Client: The target is deoxyribose-phosphate aldolase/phospho-2-dehydro-3-deoxyheptonate aldolase from Actinosynnema, possibly one domain of it. The binder is a nanobody.
Target sequence: MTPFRTFARQLRIRRMHQHGGPRLLLVPLEQPAAGCGSLARTVAEVIDGGADAVVLHKGLLRHVHPESFTSASLVVNLSASTKHAPDSTHLVAHVEEAVRLGADAVCVSVDFGSDGENRQIADLATVAEECDRWNVPLLASVHPRGPEQGSPELLARAAGLAVDLGADLVELPPVADHAAQADVIAGCAIPVLIAVTHHRVDAETVAEARRALAAGSGGITAGQAVADSGDPAALARVLANVVHADAPRGIPSARSRPHGV
Starting design: QVQLVESGGGLVQAGGSLRLSCAASGFTVSSYTMRWYRQAPGKEREWVAAIDSGDGYTYYADSVKGRFTISRDNAKNTVYLQMNSLKPEDTAVYYCNVILFSRLLLKENYWGQGTQVTVSA

This is the structural model for those sequences.
């Protein structure tokens, strides 16, 4: 089913694709590796390398240059947890607030399999309704927890919930079994972004990204791997080249549409 | 009108070979990641192999590495699966797959009708 979207939501989504292709590279930088002092440089470098969007908490916006976001989208993460309770994620901002701060899209994290899962699903539902009201694209970020945290079945359920609640994108961790990863992605009606793992060797990060895309992902997120790289711009450029290789599916005119199944 | 049409399946003895073809129309195979899946009787469909857009990197499920080779012929707009050293557990209906994404975050998942591969002991 093709989701109905307003003019503003379509425009914000379309602006995320300035590279010309349909797949996305998002770079989460909510936890700056070198503190806030170098954040503006890192943001500018990864965007110059080809990142389609950077994900930040609202409080980090004072540490970045608005000019960097003329060629990439700003995603504001509305969720946070503390180091003492990493699976107790809470909303720390609202969609309207994020829009006023300049967000092009918002992100919400849900700790599936945690004690707080039900509250966090309700938070996602609240944000999804606000995204519909403000015409803002929504990324749902799945954090698997508990004894099922490696389970493709947990990930499939979580992705299905994100779809049911109206997310435009869902972020999933990688699944070690490539066949299982492909199955989870294939069963999801919206594009899946795979959150690539931090590897000490950049080539392994790139190899993981290639496998995720081969499994059918609509892109990747690469936060800590890029932030911890010796050359974040160079790694972002390699990842962007891989991610952006696919050609876009054109939007059919009203008089000719593909007969999808 | 996106279509995927698989062919080349059949009955073969263990240790034998088959080459499957997936003829694509409505899009250019070199512009998208193309995939093969299979579904054995009573089992869920499982991913087998993929060939990436552009430079054509290939990927394989562990169960078929070293035995199967995915390739494409851009002039014929066709993807192939060369299956060597076939085993009875390779018996399945084999499907060609493509996922097309738009710049409006629309996802269109297309499957062929499948071609039966049967490997006798």
């Amino acid at each position: 089913m093709t989701p109905f979207r307003t003019f503003a939501r379509q425009l914000r989504i379309r602006r995320m694709h300035q590279h010309g292709g349909p797949r996305l590279l998002l770079v989460p930088l909510e936890q700056p590796a070198a503190g806030c002092g170098s954040l503006a440089r890192t943001v500018a470098e990864v965007i110059d390398g080809g990142a389609d969007a950077v994900v930040l908490h609202k409080g980090l916006l004072r540490h970045v240059h608005p000019e960097s976001f003329t060629s990439a989208s700003l995603v504001v993460n509305l969720s946070a947890s503390t180091k003492h309770a990493p699976d107790s994620t809470h909303l720390v901002a609202h969609v309207e607030e994020a829009v006023r701060l300049g967000a092009d899209a918002v992100c919400v994290s849900v700790d599936f399999g945690s004690d707080g899962e039900n509250r966090q699903i309700a938070d996602l539902a609240t944000v999804a309704e606000e995204c519909d009201r403000w015409n803002v694209p929504l990324l749902a970020s799945v954090h698997p927890r508990g004894p099922e945290q490696g389970s493709p079945e947990l990930l499939a359920r979580a992705a299905g919930l994100a779809v049911d609640l109206g997310a435009d994108l869902v972020e999933l961790p990688p699944v070690a079994d490539h066949a299982a990863q492909a199955d989870v992605i294939a069963g999801c009606a919206i594009p899946v972004l795979i959150a690539v793992t931090h590897h000490r060797v950049d080539a392994e990060t790139v190899a993981e990204a290639r496998r995720a895309l081969a499994a059918g992902s609509g892109g990747i997120t690469a936060g800590q791997a890029v932030a911890d790289s010796g050359d974040p711009a160079a790694l972002a450029r390699v990842l962007a080249n891989v991610v952006h290789a696919d050609a876009p599916r054109g939007i059919p005119s009203a008089r000719s549409r593909p007969h999808g199944v | 009108q996106v279509q995927l049409v698989e062919s080349g399946g059949g009955l073969v003895q263990a240790g034998g070979s088959l080459r499957l073809s997936c003829a694509a129309s409505g899009f250019t195979v070199s512009s998208y990641t193309m995939r093969w899946y299979r579904q054995a009787p009573g089992k869920e469909r499982e991913w087998v192999a993929a060939i990436d857009s552009g430079d054509g990197y290939t990927y394989y499920a562990d169960s078929v590495k070293g035995r199967f080779t995915i390739s494409r012929d851009n002039a014929k707009n066709t993807v192939y699966l060369q299956m060597n050293s076939l085993k009875p557990e390779d018996t399945a209906v084999y499907y060609c797959n493509v996922i097309l994404f738009s710049r409006l975050l629309l996802k269109e998942n297309y499957w062929g009708q499948g071609t039966q591969v049967t490997v006798s002991a």
How does the starting design sit on the target?

Consultant: Numbering simply runs along each chain. No lab has measured any of this: the structures are modelled, and each effect is called from how a structure prediction model rates the interface. In the model, CDR3 does much of the work. Binder Phe101 lies against target Pro22, Arg23 and Pro191, Leu105 against target Ile13, His17 and Leu169, and Leu106 against target Thr2 and Pro3. The Lys107 side chain hydrogen-bonds to the backbone of target Ile185 and Cys188. In CDR2, Asp55 forms a salt bridge with target Arg210, and Tyr59 packs on Arg210, Arg211 and Ala214. CDR1 meets target Ala214 and the 246–248 loop, while framework Trp47 covers target His178, Ala179 and Ala182.

Client: The first trial pairs asparagine in place of Asp52, in CDR2, with leucine in place of Ser102, in CDR3. Is that a favourable change for binding the target?

Consultant: No, it is predicted to be unfavourable, so the starting design remains the parent. Asp52 only grazes target Arg210; Asn52 hydrogen-bonds to the backbone of Arg210 and Ala214. Ser102 packs on target Arg249, which Leu102 hardly meets, and neighbouring Arg103 loses its contacts with target Arg14 and Gly21. Those losses may outweigh the new hydrogen bonds, but the pair doesn't show which substitution is at fault.

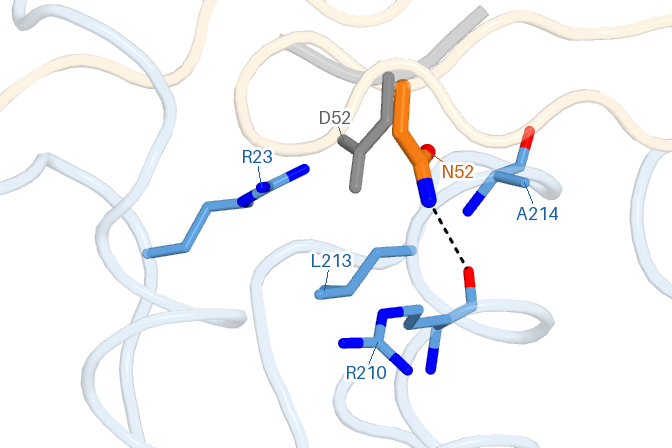
Asparagine in place of Asp52, with the old side chain gray, the new one orange and target Arg23, Arg210, Leu213 and Ala214 blue. Each close-up shows one of several predicted models, with close polar atoms joined by dashes; the text counts only contacts that most of the models share.

Client: Next is phenylalanine in place of Tyr59, in CDR2. Does binding to the target get worse or better?

Consultant: Better, by prediction, and Phe59 joins the parent. The ring keeps its packing on target Arg210, Arg211 and Ala214. Tyr59 has no hydrogen bond to the target in the model, so dropping its hydroxyl probably costs little. Elsewhere, Asp52 gains a salt bridge and Ser53 a hydrogen bond, both with target Arg23.

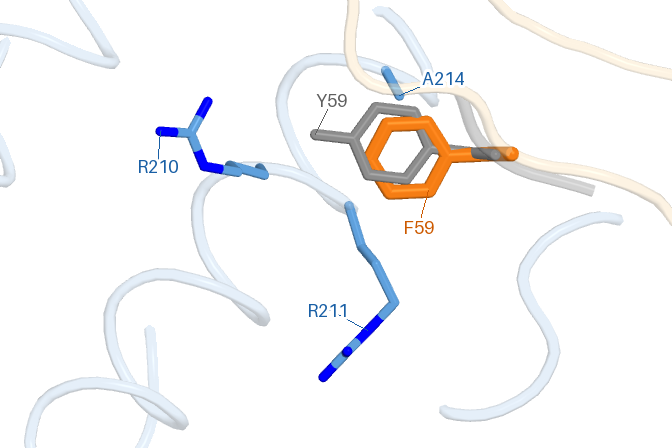
Phenylalanine in place of Tyr59, beside target Arg210, Arg211 and Ala214.

Client: Now tyrosine in place of Phe59, together with glutamate in place of Leu106, in CDR3. How does this variant compare with the parent in its affinity for the target?

Consultant: It is predicted to fall short, and the parent stands. Tyr59 still packs on target Arg210 and Ala214 but not Arg211. Leu106 packs on target Thr2 and Pro3, whereas Glu106 only brushes Arg5 and Ile251. A charged side chain probably suits that apolar contact poorly, though the returning tyrosine may share the blame. The Asp52 and Ser53 links to target Arg23 also disappear.

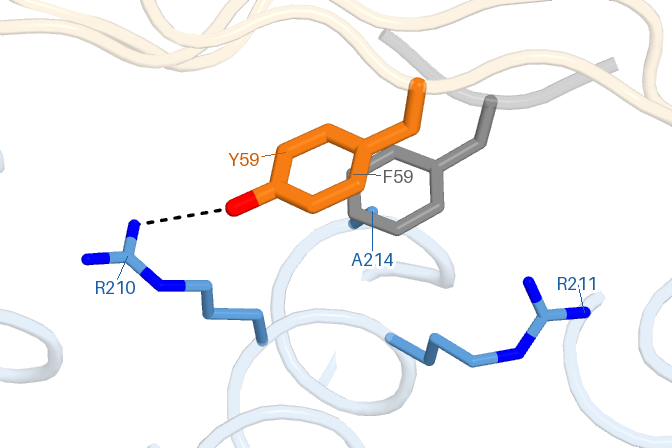
Tyrosine in place of Phe59, with target Arg210, Arg211 and Ala214.

Client: The following trial puts glutamate in place of Asp55, in CDR2, and proline in place of Arg103, in CDR3. Is this variant predicted to be the better binder?

Consultant: No, it is predicted worse, and the parent is unchanged. Residue 55 only skims target Arg210 in either form. Arg103 packs on target Arg14, His17, Gly20, Gly21 and Pro22, despite sitting near Arg14's like charge. Pro103 keeps the backbone hydrogen bond to His17 but little of that packing, probably because its side chain is so much shorter. The trial cannot assign the loss to one substitution.

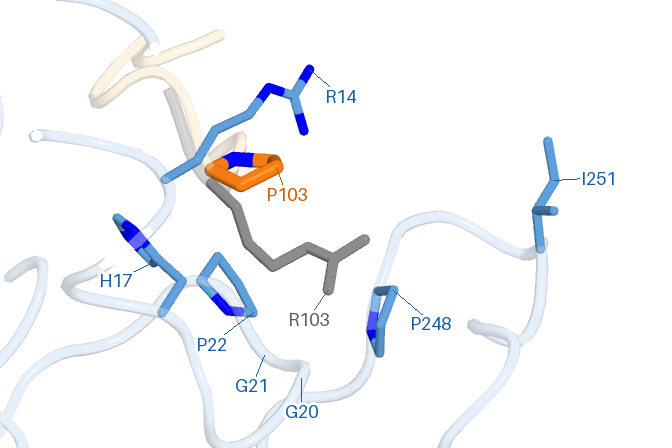
Proline in place of Arg103, with target Arg14, His17, Gly20, Gly21, Pro22, Pro248 and Ile251.

Client: Then proline in place of Thr33, in CDR1, with histidine in place of Phe101, in CDR3. Is binding to the target worse or better?

Consultant: Better, as predicted, and both substitutions are carried forward. Thr33 packs on target Ala214; Pro33 reaches Leu213 as well. His101 keeps the packing on target Pro22, Pro191 and Gly218, loses Ser217, and hydrogen-bonds through its side chain to the backbone of Gly218. A ring that is also polar may suit this mixed surface, but the two substitutions' shares can't be separated. Asp52 now pairs with target Arg210 instead of Arg23.

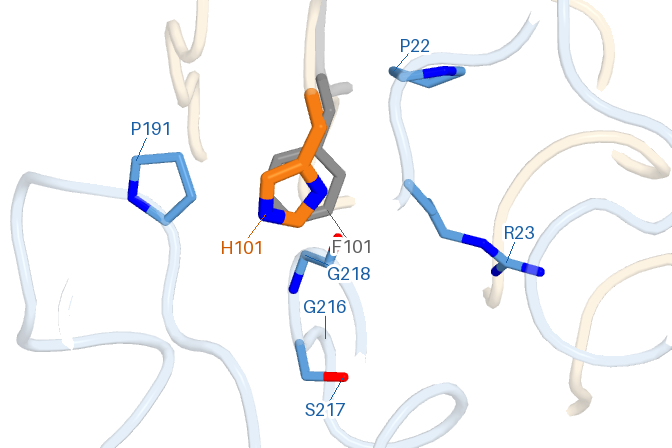
Histidine in place of Phe101, with target Pro22, Arg23, Pro191, Gly216, Ser217 and Gly218.

Client: True or false: compared with the parent, glycine in place of Ser31, in CDR1, changes binding to the target very little?

Consultant: True, by prediction, and the parent keeps Ser31. The serine side chain hydrogen-bonds to the backbone of target Asp246. Glycine has no such side chain, but its backbone hydrogen-bonds to target Arg23. One polar contact plausibly offsets the other.

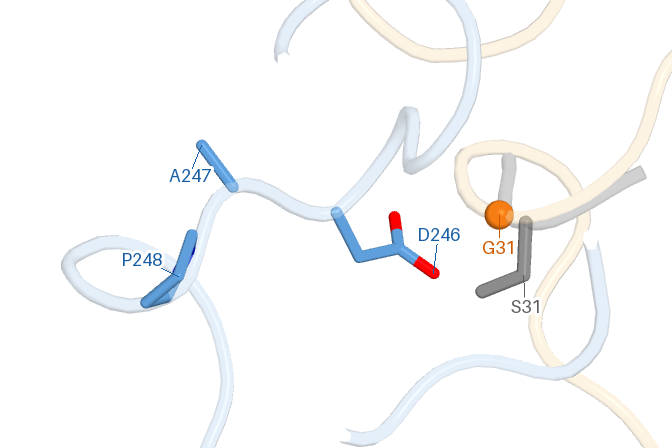
Glycine in place of Ser31, near target Asp246, Ala247 and Pro248.

Client: Consider leucine in place of Pro33 and tyrosine in place of Lys107, at the far end of CDR3. Is the combination favourable for binding the target?

Consultant: No, it is predicted to be strongly unfavourable, and the parent stays. In the parent, Pro33 packs on target Leu213 and Ala214. Lys107 hydrogen-bonds to the backbone of target Ile185 and Cys188 and packs on Ile190 and Pro191. The model cannot settle the variant on the target with any confidence, so there are no new contacts to interpret, and the damage can't be assigned to either substitution.

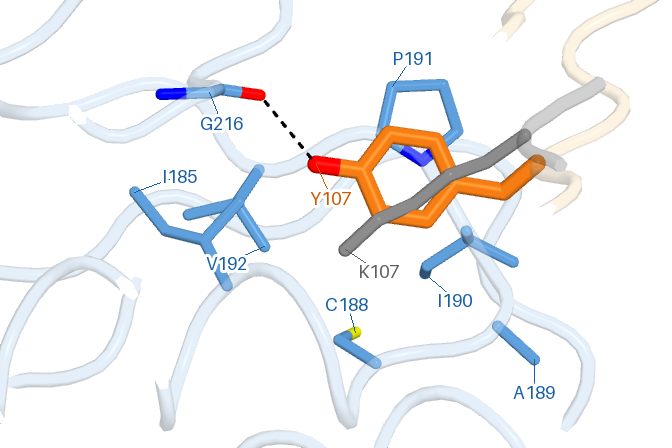
Tyrosine in place of Lys107, with target Ile185, Cys188, Ala189, Ile190, Pro191, Val192 and Gly216.

Client: Take asparagine in place of Ser102 with aspartate in place of Leu104, both in CDR3. Does binding get worse or better?

Consultant: Most likely neither, by prediction, so the parent is kept. Residue 102 touches target His17 and Pro22 only lightly, before and after. Leu104 packs on target Gln10 and Arg14; Asp104 instead hydrogen-bonds to Gln10 and forms a salt bridge with Arg14. The backbone hydrogen bond to target Arg5 survives. The new polar contacts may merely replace the packing they displace.

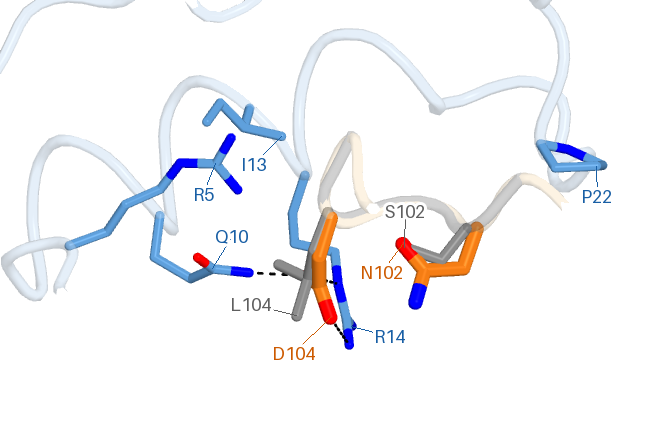
Aspartate in place of Leu104 and asparagine in place of Ser102, with target Arg5, Gln10, Ile13, Arg14 and Pro22.

Client: How does a variant with tyrosine in place of Pro33 and serine in place of His101 compare with the parent in affinity for the target?

Consultant: It is predicted to fall far short, and the parent holds. Pro33 packs on target Leu213 and Ala214, while His101 packs on Pro22, Pro191 and Gly218 and hydrogen-bonds to the Gly218 backbone. The variant has no reliable modelled placement. Serine is too small to replace the histidine ring's packing, which may contribute, but tyrosine at 33 is equally suspect.

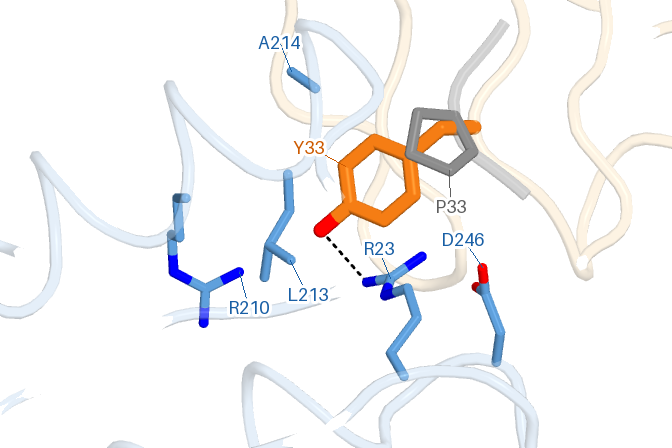
Tyrosine in place of Pro33, with target Arg23, Arg210, Leu213, Ala214 and Asp246.

Client: Next, phenylalanine in place of Tyr32, in CDR1, and histidine in place of Ile99, in CDR3. Is this the better binder?

Consultant: No, it is predicted worse, and the parent is retained. Residue 32 just grazes target Pro22 in both forms. Ile99 packs on target Ala186; His99 touches Ile185, Ala186 and Gly216 and hydrogen-bonds to the Gly216 backbone. More contacts accompany a poorer result, so the contacts don't explain it.

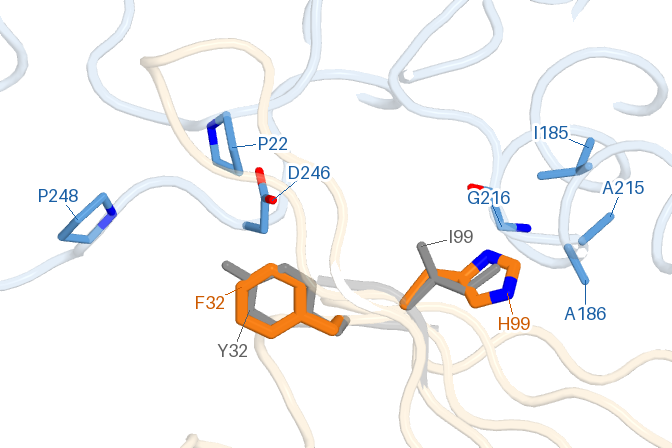
Histidine in place of Ile99 and phenylalanine in place of Tyr32, with target Pro22, Ile185, Ala186, Ala215, Gly216, Asp246 and Pro248.

Client: Now glycine in place of Arg103, alone. Is binding worse or better?

Consultant: Much worse, by prediction, and Arg103 stays in the parent. Gly103 keeps the backbone hydrogen bond to target His17 but loses the side chain's packing on His17, Gly20 and Gly21 and its hydrogen bond to the Gly20 backbone. With a single substitution, the loss belongs to this position: the backbone bond alone seems insufficient without a side chain to cover the surface.

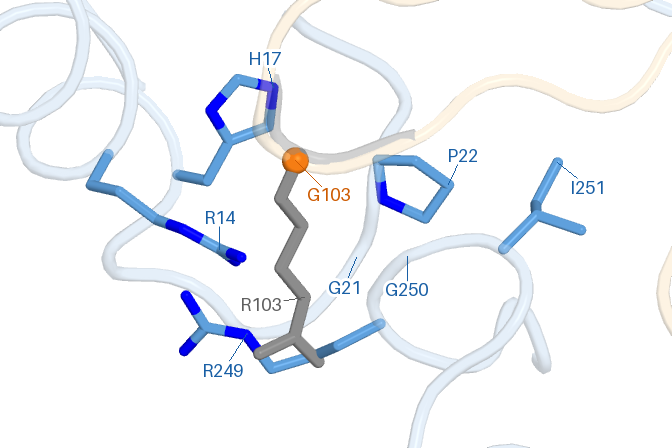
Glycine in place of Arg103, with target Arg14, His17, Gly21, Pro22, Arg249, Gly250 and Ile251.

Client: True or false: asparagine in place of Tyr32, with alanine in place of Ser53 in CDR2, changes binding very little?

Consultant: False; binding is predicted to improve, and both substitutions enter the parent. Tyr32 skims target Pro22, and Asn32 skims Arg23. Ser53 gives up a hydrogen bond to target Arg23, leaving Ala53 with faint contact to Arg23 and Ala245. His101 gains packing on target Ser217. These modest shifts don't clearly account for the gain, nor show which substitution brings it.

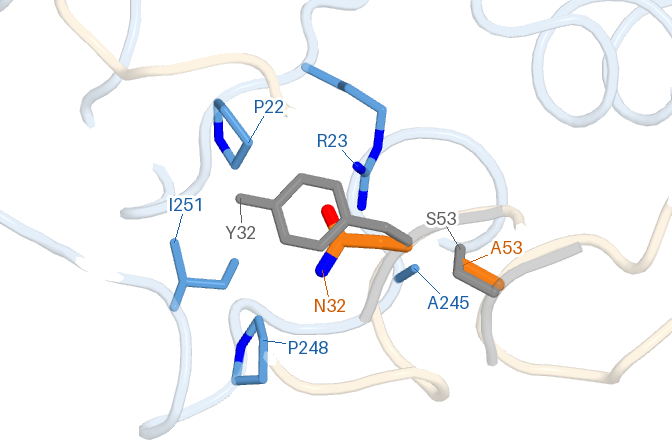
Asparagine in place of Tyr32 and alanine in place of Ser53, with target Pro22, Arg23, Ala245, Pro248 and Ile251.

Client: Is isoleucine in place of Thr28, in CDR1, together with isoleucine in place of Tyr57, in CDR2, a favourable change?

Consultant: Neutral, by prediction, so the parent is unchanged. Residue 28 has no lasting contact with the target in either form. Ile57 packs on target Arg210 as Tyr57 does, suggesting that an aromatic ring isn't essential there.

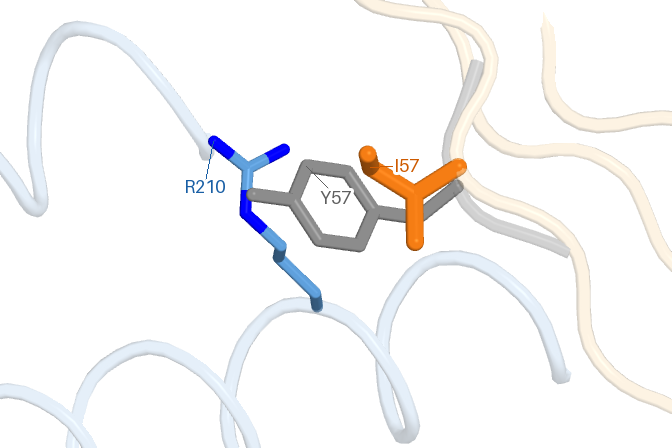
Isoleucine in place of Tyr57, against target Arg210.

Client: With tyrosine in place of Ser31 and serine in place of Ala53, does binding get worse or better?

Consultant: Most likely neither, on the predictions, and the parent stays. Tyr31 keeps the backbone hydrogen bond to target Arg23 and adds packing on Asp246. Ser53 meets target Arg23 and Ala245 as faintly as Ala53 does. The extra contact at 31 brings no visible gain.

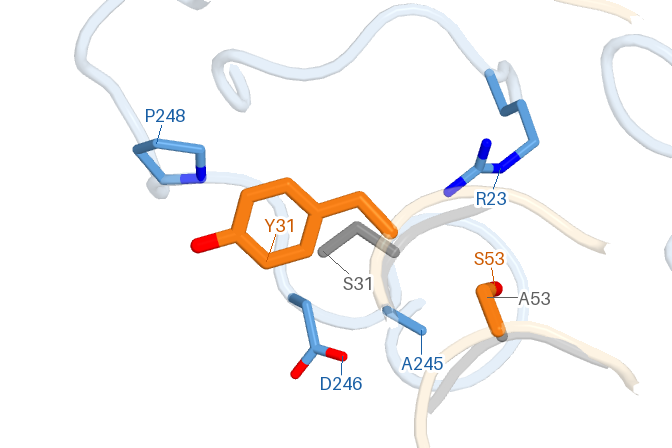
Tyrosine in place of Ser31 and serine in place of Ala53, with target Arg23, Ala245, Asp246 and Pro248.

Client: How does methionine in place of Arg103, with serine in place of Leu104, compare with the parent?

Consultant: It is predicted to match closely, and the parent is kept. Met103 packs on target Arg14, His17, Gly20 and Gly21 and retains the backbone hydrogen bond to His17. Ser104 loses the packing on Arg14 but keeps its backbone hydrogen bond to Arg5. A long, uncharged side chain apparently can serve at 103, where the arginine sits near a like charge.

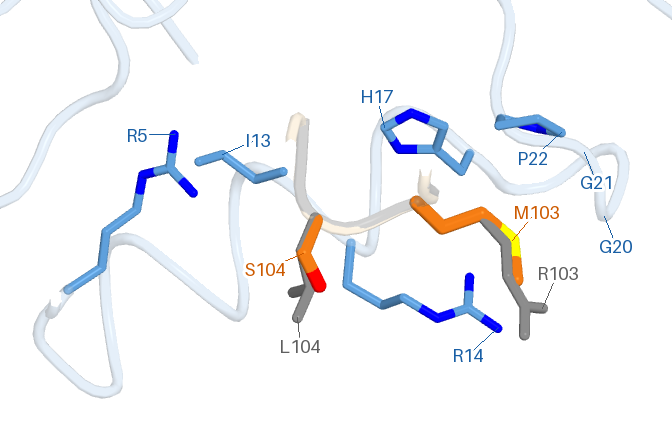
Methionine in place of Arg103 and serine in place of Leu104, with target Arg5, Ile13, Arg14, His17, Gly20, Gly21 and Pro22.

Client: And proline in place of Arg103 with tyrosine in place of Lys107: is that predicted to be the better binder?

Consultant: No, it is predicted much worse, and the parent remains. Pro103 keeps the backbone hydrogen bond to target His17 but loses packing on Gly20 and Gly21. Tyr107 still hydrogen-bonds to the backbone of Ile185 and Cys188, and packs on more of the target than Lys107 does. The contacts at 107 therefore don't explain the drop; the shorter side chain at 103 may contribute.

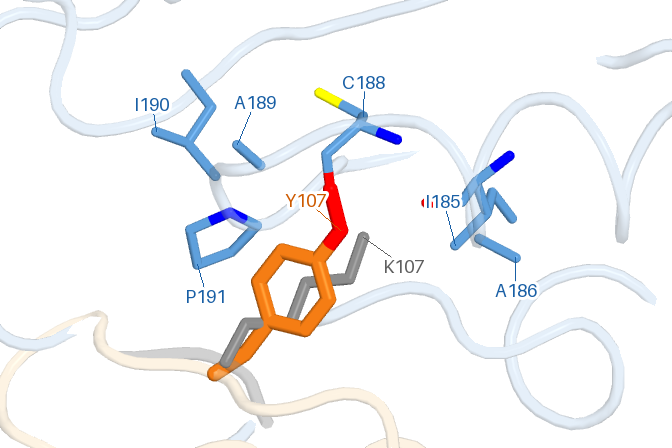
Tyrosine in place of Lys107, with target Ile185, Ala186, Cys188, Ala189, Ile190 and Pro191.

Client: Which design is the overall best?

Consultant: The parent from the trial that brings in Asn32 and Ala53. It also carries Pro33, Phe59 and His101, and is predicted to bind far better than the starting design.
Best design: QVQLVESGGGLVQAGGSLRLSCAASGFTVSSNPMRWYRQAPGKEREWVAAIDAGDGYTFYADSVKGRFTISRDNAKNTVYLQMNSLKPEDTAVYYCNVILHSRLLLKENYWGQGTQVTVSA

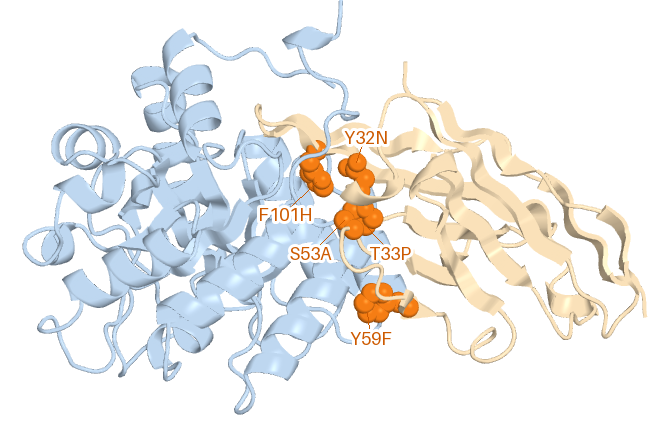
The whole complex, target pale blue and binder pale orange, with side chains that differ from the start as orange spheres.

Client: What, then, does this target want from a binder?

Consultant: The predictions favor a CDR3 that covers the surface closely. Position 103 needs a long side chain over target His17, Gly20 and Gly21: arginine or methionine serves, glycine fails, and proline appears only in losing pairs. Keep lysine at 107, since tyrosine accompanies two large losses, though never alone. An aromatic ring at 101 looks useful, with histidine in the best design, and serine is a risk. Leucine at 106 suits target Thr2 and Pro3; glutamate there is doubtful.

In CDR2, phenylalanine at 59 is favored over target Arg210, Arg211 and Ala214, and acids at 52 and 55 can pair with Arg210. In CDR1, compact proline at 33 fits against target Leu213 and Ala214, while leucine and tyrosine appear only in badly losing pairs. Positions 31, 57 and 104 look tolerant. Leu105 and Trp47 make broad contacts but are never varied, so their importance is untested. Above all, avoid trading packing for contact count: added contacts at 99 and 107 accompany worse predictions.